Biochemist: An isoleucine on a strand of the bacterial endoribonuclease YbeY lies amid aromatic and acidic side chains. That patch is our target site, and the binder is a nanobody.

The target sequence is MSLSITKRTKKPLPRLSFESMKNKVLGKKYNLSLVFSGDTLMKRLNKKYRKKDYAPNVLSFPIDKEEGEIFISTSVAERESKKFAMSYKSFIGYLFIHGMLHLKGHRHGSKMNRMERELLKSFRLS

The starting nanobody is QVQLQESGGGLVQAGGSLRLSCAASGGTFSIYAMGWFRQAPGKEREFVAASLWYSGRTYYADSVRGRFTISRDNAKNTVYLEMNSLKPEDTAVYYCAAKGKPTSGIRSPEEYNFWGQGTQVTVSS

Predicted complex (target, then binder):
């Protein structure tokens, strides 16, 4: 199975084409685990592995060459979507794209921002 | 520290089944993944299966795919390896291991930080 989704939070998940988005960005052969979680787990992971003491909205971890895991905080995403004037659905889509681009080895910058905007547009999330 | 204890090894005839258990204690929130490895006499320790702690996503060596199943009981902090259609080539000491970091190398024994003592599985023809 090329995409698995695990829900560790009570907040509803938006209706997104996660598998299509994953296939577009990472390819069909890439095996991705997507975990939706709350602030507590995200903060613990960020502190343990990034040495930062806050709950991030997304974390990406490589597992092997064509295998990775992404964690998204639904609660952080809901709060931050309001700050960026984006719907919850579009912001979750953005975070998922962002996390996948990091798994491909991209770093923050203008090139990555352009790729994010183009992918959001192609999935009608911008 | 994470402590791992395997059980369930033994002697079984070819074509038979066996279920290994690995009880994890001592700070399981330090675990990112659990794995099973095996080592036959005179050979290097090789990857068998792994499961990610938070998602439950599983990974298998090609030689065991379709025959072995890794699973977990979250209430007991116990990971299982159900081995079916066993072959003499599966004879080995089986080790439970835990990976504490979300780095690459789920199949690499050197990336696992905590190890059990091993349990012998012997498959007779």
């Amino acid at each position: 199975m090329s995409l698995s989704i695990t829900k560790r939070t009570k907040k509803p998940l938006p209706r997104l084409s996660f598998e299509s988005m994953k296939n577009k960005v990472l390819g069909k052969k890439y095996n991705l685990s997507l975990v939706f979680s709350g602030d507590t787990l995200m903060k613990r992971l960020n502190k343990k592995y990034r040495k930062k003491d806050y709950a991030p909205n997304v974390l990406s971890f490589p597992i092997d060459k064509e295998e990775g895991e992404i964690f998204i905080s639904t609660s952080v995403a809901e709060r931050e979507s309001k700050k960026f004037a984006m719907s919850y659905k579009s912001f979750i889509g953005y975070l998922f794209i962002h996390g996948m681009l990091h798994l491909k080895g991209h770093r923050h910058g203008s090139k990555m921002n352009r790729m994010e905007r183009e992918l959001l547009k192609s999935f009608r999330l911008s | 520290q994470v402590q791992l204890q395997e059980s369930g090894g033994g002697l079984v005839q070819a074509g038979g089944s066996l279920r290994l258990s690995c009880a994890a204690s001592g700070g399981t929130f330090s675990i990112y993944a659990m794995g099973w490895f095996r080592q036959a006499p005179g050979k290097e320790r090789e990857f068998v299966a792994a499961s990610l702690w938070y998602s439950g996503r599983t990974y298998y060596a090609d030689s065991v795919r379709g025959r072995f199943t890794i699973s977990r009981d979250n209430a007991k902090n116990t990971v299982y390896l159900e081995m079916n259609s066993l072959k003499p080539e599966d004879t080995a000491v089986y080790y439970c291991a835990a990976k504490g970091k979300p780095t690459s190398g789920i199949r690499s024994p050197e990336e696992y930080n905590f190890w059990g003592q091993g349990t012998q599985v012997t498959v007779s023809s």

Structural biologist: Every structure and outcome here is computed, with no measurement behind it. Numbering runs sequentially along each chain, without an antibody scheme. The nanobody's CDR3 pairs its backbone with that isoleucine, I63, while CDR1 and CDR2 reach target residues including F61, E69 and F71.

Biochemist: Take G105->V, in CDR3. The glycine makes a main-chain hydrogen bond with the target's I63.

Structural biologist: Predicted affinity falls, and no reliable binding mode emerges. A branched side chain may crowd this close backbone pairing or restrict a conformation that glycine allows.

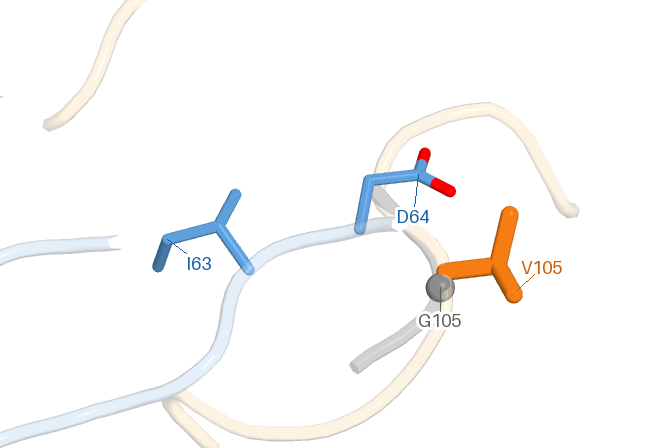
G105->V beside target I63 and D64, with the old side chain gray, the new one orange and target residues blue. These views use one predicted model apiece and draw its polar contacts as dashes; a bond that most other predictions lack is treated as absent in the text.

Biochemist: What about K101->R? That CDR3 lysine only grazes the target's Y49.

Structural biologist: Predicted affinity is essentially unchanged, so we keep lysine. Arginine is just as peripheral, which probably explains the indifference, though the binder's L52 loses contact with target E69.

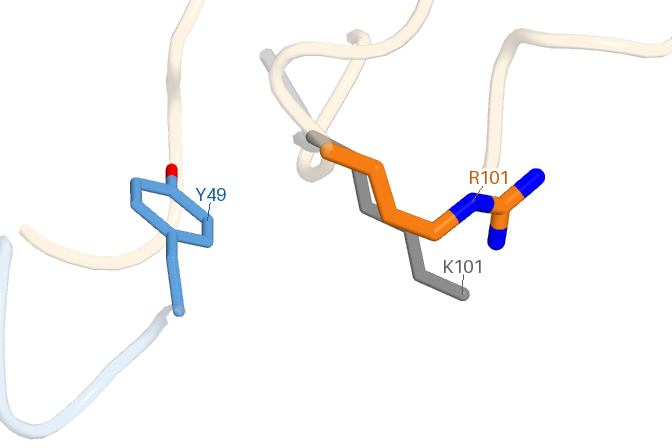
K101->R near target Y49.

Biochemist: Consider Y32->F/S55->T/I106->T. On the target, Y32 of CDR1 lies against F61, I63 and F71 and hydrogen-bonds to E69. S55 of CDR2 bonds to T6, S33 and E69, while I106 of CDR3 pairs with I63's backbone and rests on I63 and D64.

Structural biologist: Predicted affinity falls, and the binder's placement becomes uncertain. Phenylalanine lacks the hydroxyl that reaches E69, and threonine offers I63 less nonpolar surface, but no single replacement can be blamed.

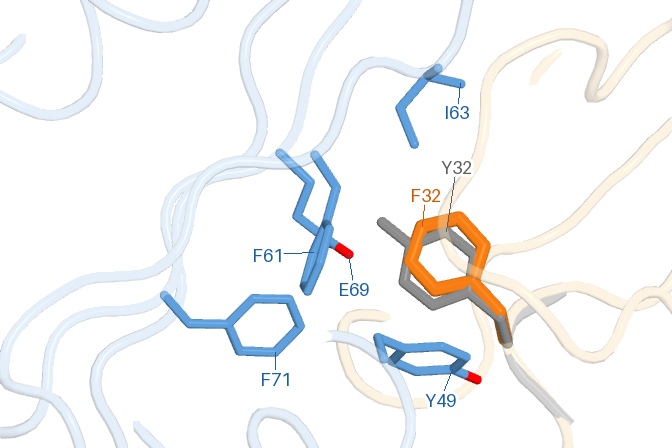
Y32->F, laid onto the earlier pose, with target Y49, F61, I63, E69 and F71.

Biochemist: R107->W changes a CDR3 arginine that forms salt bridges with the target's D64 and E67.

Structural biologist: With tryptophan, predicted affinity falls and the complex cannot be modelled confidently. A bulky neutral ring presumably makes a poor partner for those carboxylates.

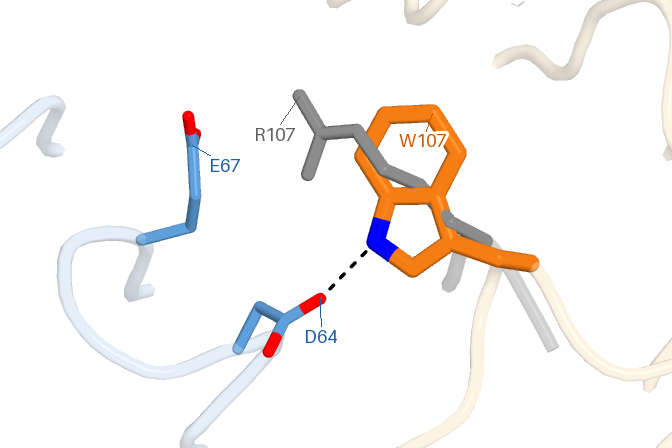
R107->W beside target D64 and E67.

Biochemist: And I106->Y alone, where isoleucine sits against the target's I63 and D64?

Structural biologist: Predicted affinity falls here too, leaving no dependable pose. The rigid ring may be too large to fit while the backbones stay paired.

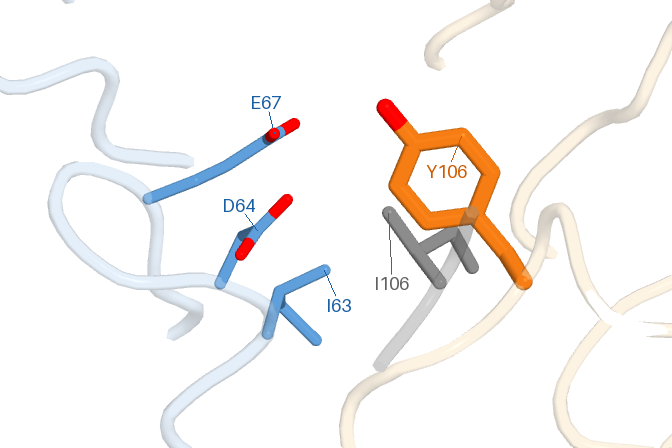
I106->Y with target I63, D64 and E67.

Biochemist: How does I106->L fare against those same neighbours?

Structural biologist: Predicted affinity holds about level, and isoleucine stays. Leucine preserves the backbone bond and packing with target I63, although it loses D64 and the binder's Y59 slips off I63. An aliphatic group of this size seems acceptable.

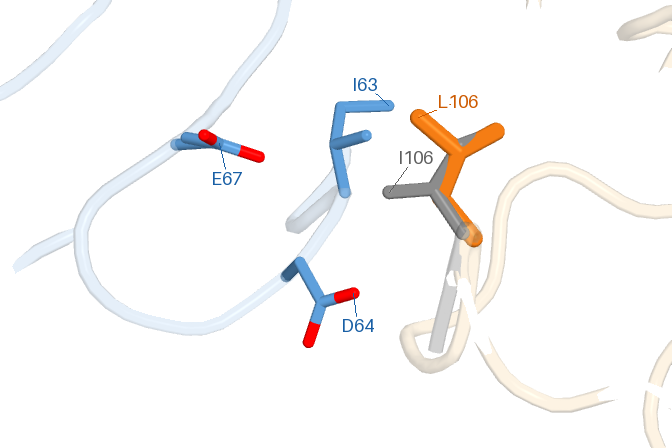
I106->L with target I63, D64 and E67.

Biochemist: The next candidate is S104->Y. This CDR3 serine merely brushes the target from P62 to K65.

Structural biologist: Predicted affinity rises, and this becomes the working design. Tyrosine lies along target P62, I63 and D64, hydrogen-bonding to D64 and the backbone of K65. Those gains apparently outweigh the packing that binder Y32, L52 and R57 lose with F61, I63 and S33, respectively.

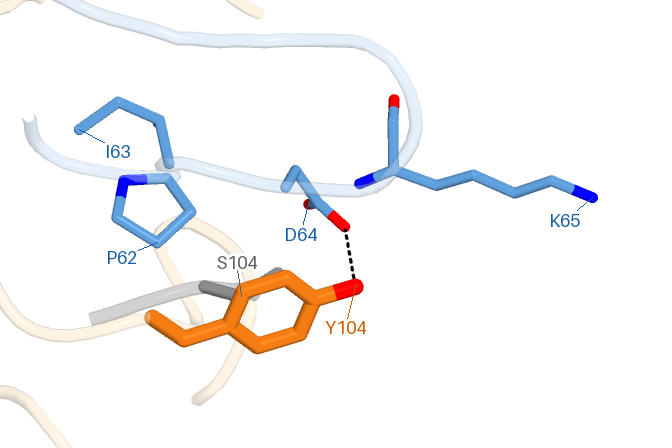
S104->Y along target P62, I63, D64 and K65.

Biochemist: Then S55->N/Y104->N. The serine now bonds to the target's S33 and E69, and the tyrosine has the contacts you just described.

Structural biologist: Again predicted affinity rises, so both enter the working design. N55 keeps the bond to E69, while N104 rests on D64 and bonds to the I63 and D64 backbone.

The whole pose shifts. The binder's I31 gains a backbone bond to target Y49, and Y32 leaves I63 and E69 for Y49 and F61. Binder S30 loses its bond to K48. The benefit may come from this reseating, and neither replacement can claim it alone.

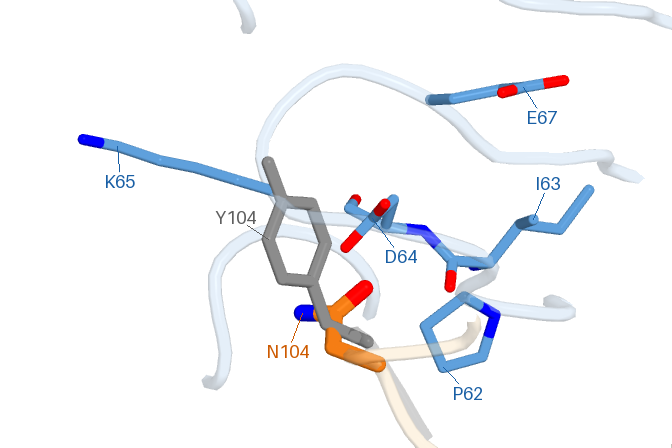
Y104->N, with the old binder laid onto the new pose, beside target P62 to K65 and E67.

Biochemist: What of Y32->R/Y54->V/G100->A? Y32 now packs against the target's Y49 and F61 and bonds to P62's backbone. Y54 of CDR2 contacts L45, Y49, F61, E69 and F71, with a hydrogen bond to E69. G100 of CDR3 hardly reaches Y49.

Structural biologist: Predicted affinity falls sharply, with no convincing complex. Removing both rings probably strips much of the packing from the target's aromatic patch, though the three effects cannot be separated.

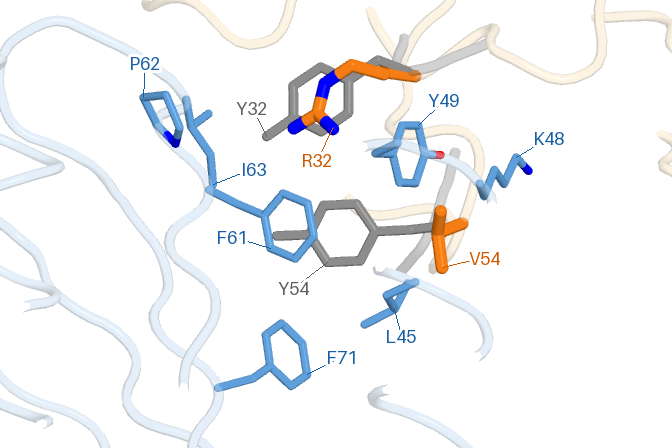
Y54->V and Y32->R, laid onto the earlier pose, with target residues including L45, Y49, F61 and F71.

Biochemist: Y32->N changes only the tyrosine that meets the target's Y49, F61 and P62.

Structural biologist: That suffices for a steep fall in predicted affinity, and the pose is again uncertain. Asparagine can hydrogen-bond, but it likely lacks the reach and ring surface to serve all those partners.

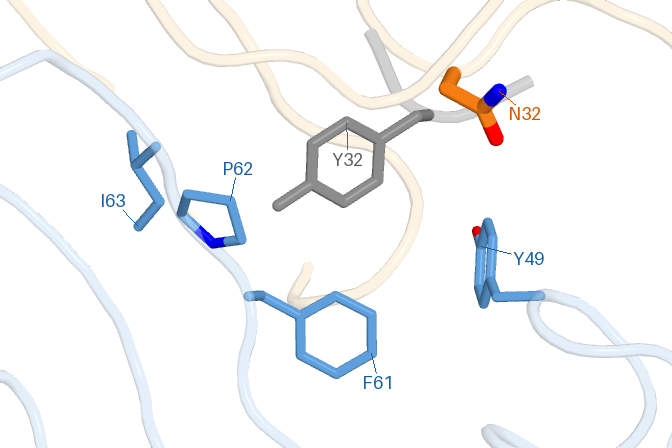
Y32->N with target Y49, F61, P62 and I63.

Biochemist: Now L52->F/I106->Y. L52 of CDR2 leans on the target's I63, and I106 still holds I63 and D64.

Structural biologist: Predicted affinity falls a long way, without a trustworthy pose. Two rings may overcrowd I63. Tyrosine at 106 is already unfavorable alone in the starting design, so phenylalanine's share is unknown.

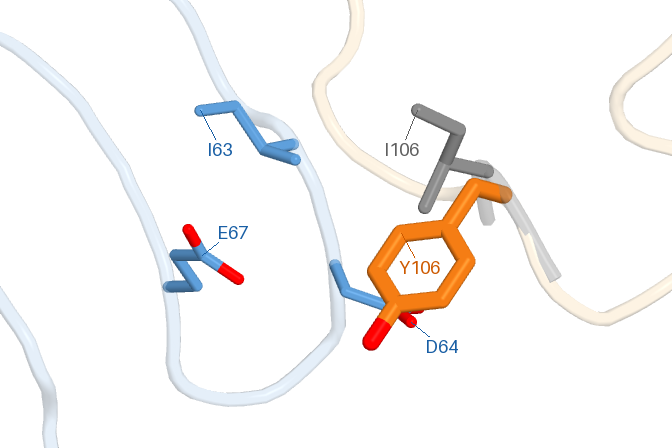
I106->Y, laid onto the earlier pose, with target I63, D64 and E67.

Biochemist: T103->S removes a methyl from a CDR3 residue that only skims the target's P62 and I63.

Structural biologist: Predicted affinity rises, and serine joins the working design. It makes equally little contact, and binder N104 even loses its bond to I63's backbone, so the contacts do not explain the gain. Perhaps the loop settles more easily with a smaller residue.

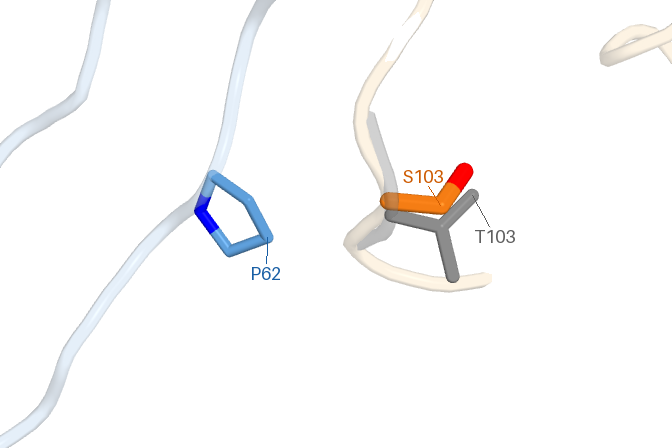
T103->S near target P62.

Biochemist: Take F29->Y/R57->K/N104->S. F29 of CDR1 has no lasting contact at this point. R57 of CDR2 forms salt bridges with the target's E67 and E69, and N104 rests on D64 and bonds to its backbone.

Structural biologist: Together they make predicted affinity rise, and all are carried forward. Y29 packs against target K48 and bonds to it through the backbone. K57 retains the bridge to E67 only. S104 keeps the D64 contacts and adds a bond to K65's backbone. The new contacts at both edges of the site plausibly help, but none is tested separately.

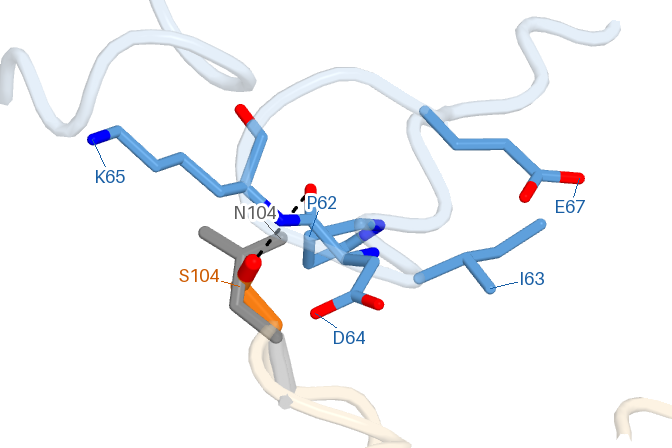
N104->S with target P62 to K65 and E67.

Biochemist: And Y29->F/Y32->W/I106->F? On the target, Y29 holds K48, Y32 meets Y49, F61 and P62, and I106 holds I63 and D64.

Structural biologist: Predicted affinity falls heavily, and no pose is well supported. Tryptophan may not fit where tyrosine does, and a ring at 106 may crowd the backbone pairing. Losing the hydroxyl at 29 could also contribute.

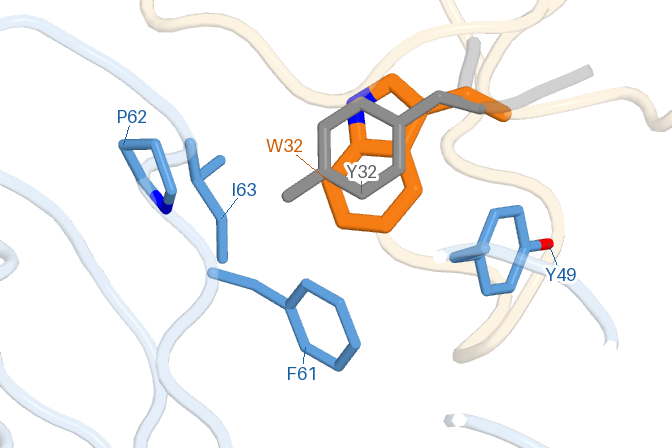
Y32->W with target Y49, F61, P62 and I63.

Biochemist: S30->V/S103->M changes two lightly engaged serines, one in CDR1 by the target's K48 and Y49, the other by P62 and I63.

Structural biologist: The result is a large fall in predicted affinity. V30 does pack against K48 and Y49, while M103 still scarcely meets the target. Added contact evidently guarantees nothing. Bulk at 103 might disturb the loop, but either replacement could be responsible.

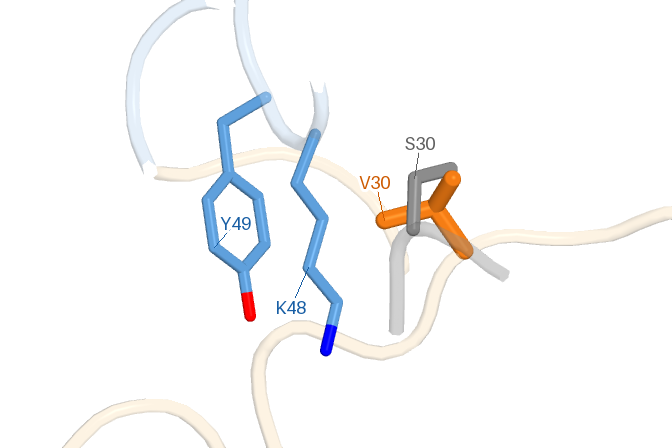
S30->V beside target K48 and Y49.

Biochemist: What does S103->I do alone, at that faint contact with the target's P62 and I63?

Structural biologist: Predicted affinity falls steeply. Isoleucine remains marginal to the interface, and binder S30 actually gains a hydrogen bond to target K51, so the contacts offer no explanation. With serine also favored over threonine, I infer that this loop position prefers a small, unbranched residue.

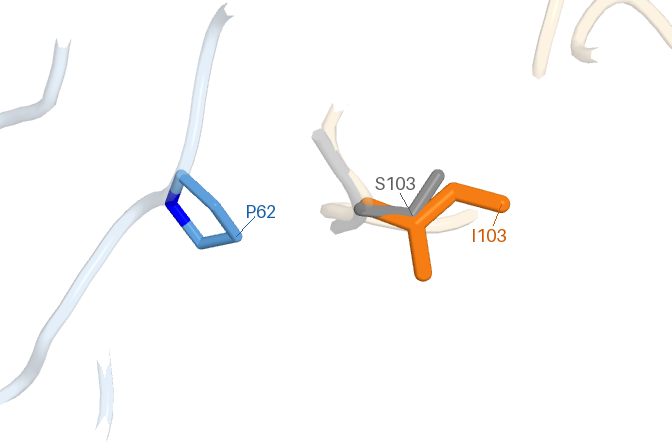
S103->I near target P62.

Biochemist: Consider S104->Y/I106->N. The serine bonds to the target's backbone at D64 and K65, and the isoleucine pairs with I63 while packing against I63 and D64.

Structural biologist: Predicted affinity falls markedly. Y104 contacts target Y30, P62 and D64, bonding to Y30 and the backbone of target L103. N106 bonds to I63's backbone but loses the packing. Binder N55 releases E69, Y59 leaves E67 for I63 and D64, and P102 gains P62. Since tyrosine at 104 is favorable in an earlier setting, I suspect the loss of isoleucine, though this pair cannot establish that.

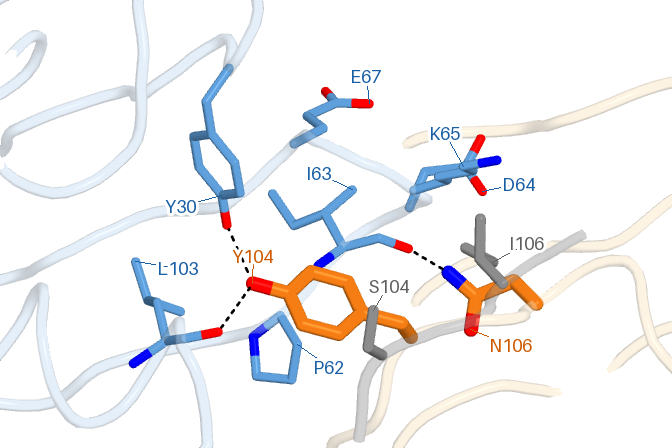
S104->Y/I106->N with target Y30, P62 to K65, E67 and L103.

Biochemist: Which design comes out best overall?

Structural biologist: The working design, carrying F29->Y/S55->N/R57->K/T103->S, with position 104 back at serine. Its predicted affinity is far above the start's, and its interface is modelled confidently.

Its sequence is QVQLQESGGGLVQAGGSLRLSCAASGGTYSIYAMGWFRQAPGKEREFVAASLWYNGKTYYADSVRGRFTISRDNAKNTVYLEMNSLKPEDTAVYYCAAKGKPSSGIRSPEEYNFWGQGTQVTVSS

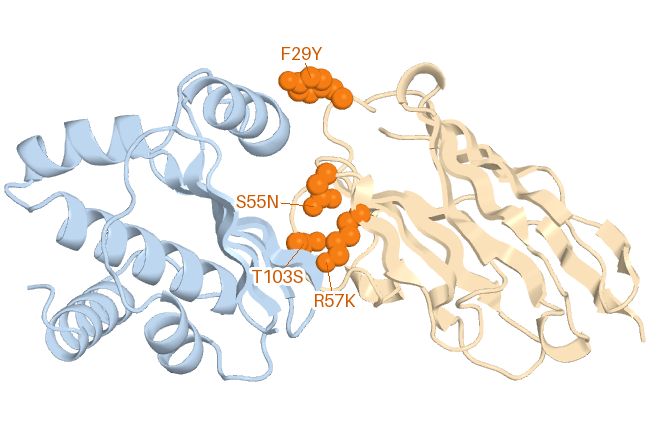
The final complex, target pale blue and binder pale orange, with side chains that differ from the start as orange spheres.

Biochemist: So what does this target want from a binder?

Structural biologist: The predictions favor backbone pairing with target I63 through glycine at binder position 105 and a medium aliphatic residue, isoleucine or leucine, at 106. They favor tyrosine at 32 against the target's Y49 and F61. Binder Y54 and P102 share that aromatic patch, and Y29 reaches K48, though their individual contributions are untested.

The target's acidic residues are met by positive or polar partners: R107 for D64, K57 and Y59 for E67, and N55 and Y54 for E69. Binder position 103 does best as serine, while 104 accommodates several hydrogen-bonding side chains, depending on context. The predictions argue against branching at 105, rings at 106, bulk at 103, and giving up the tyrosine at 32 or the charge at 107.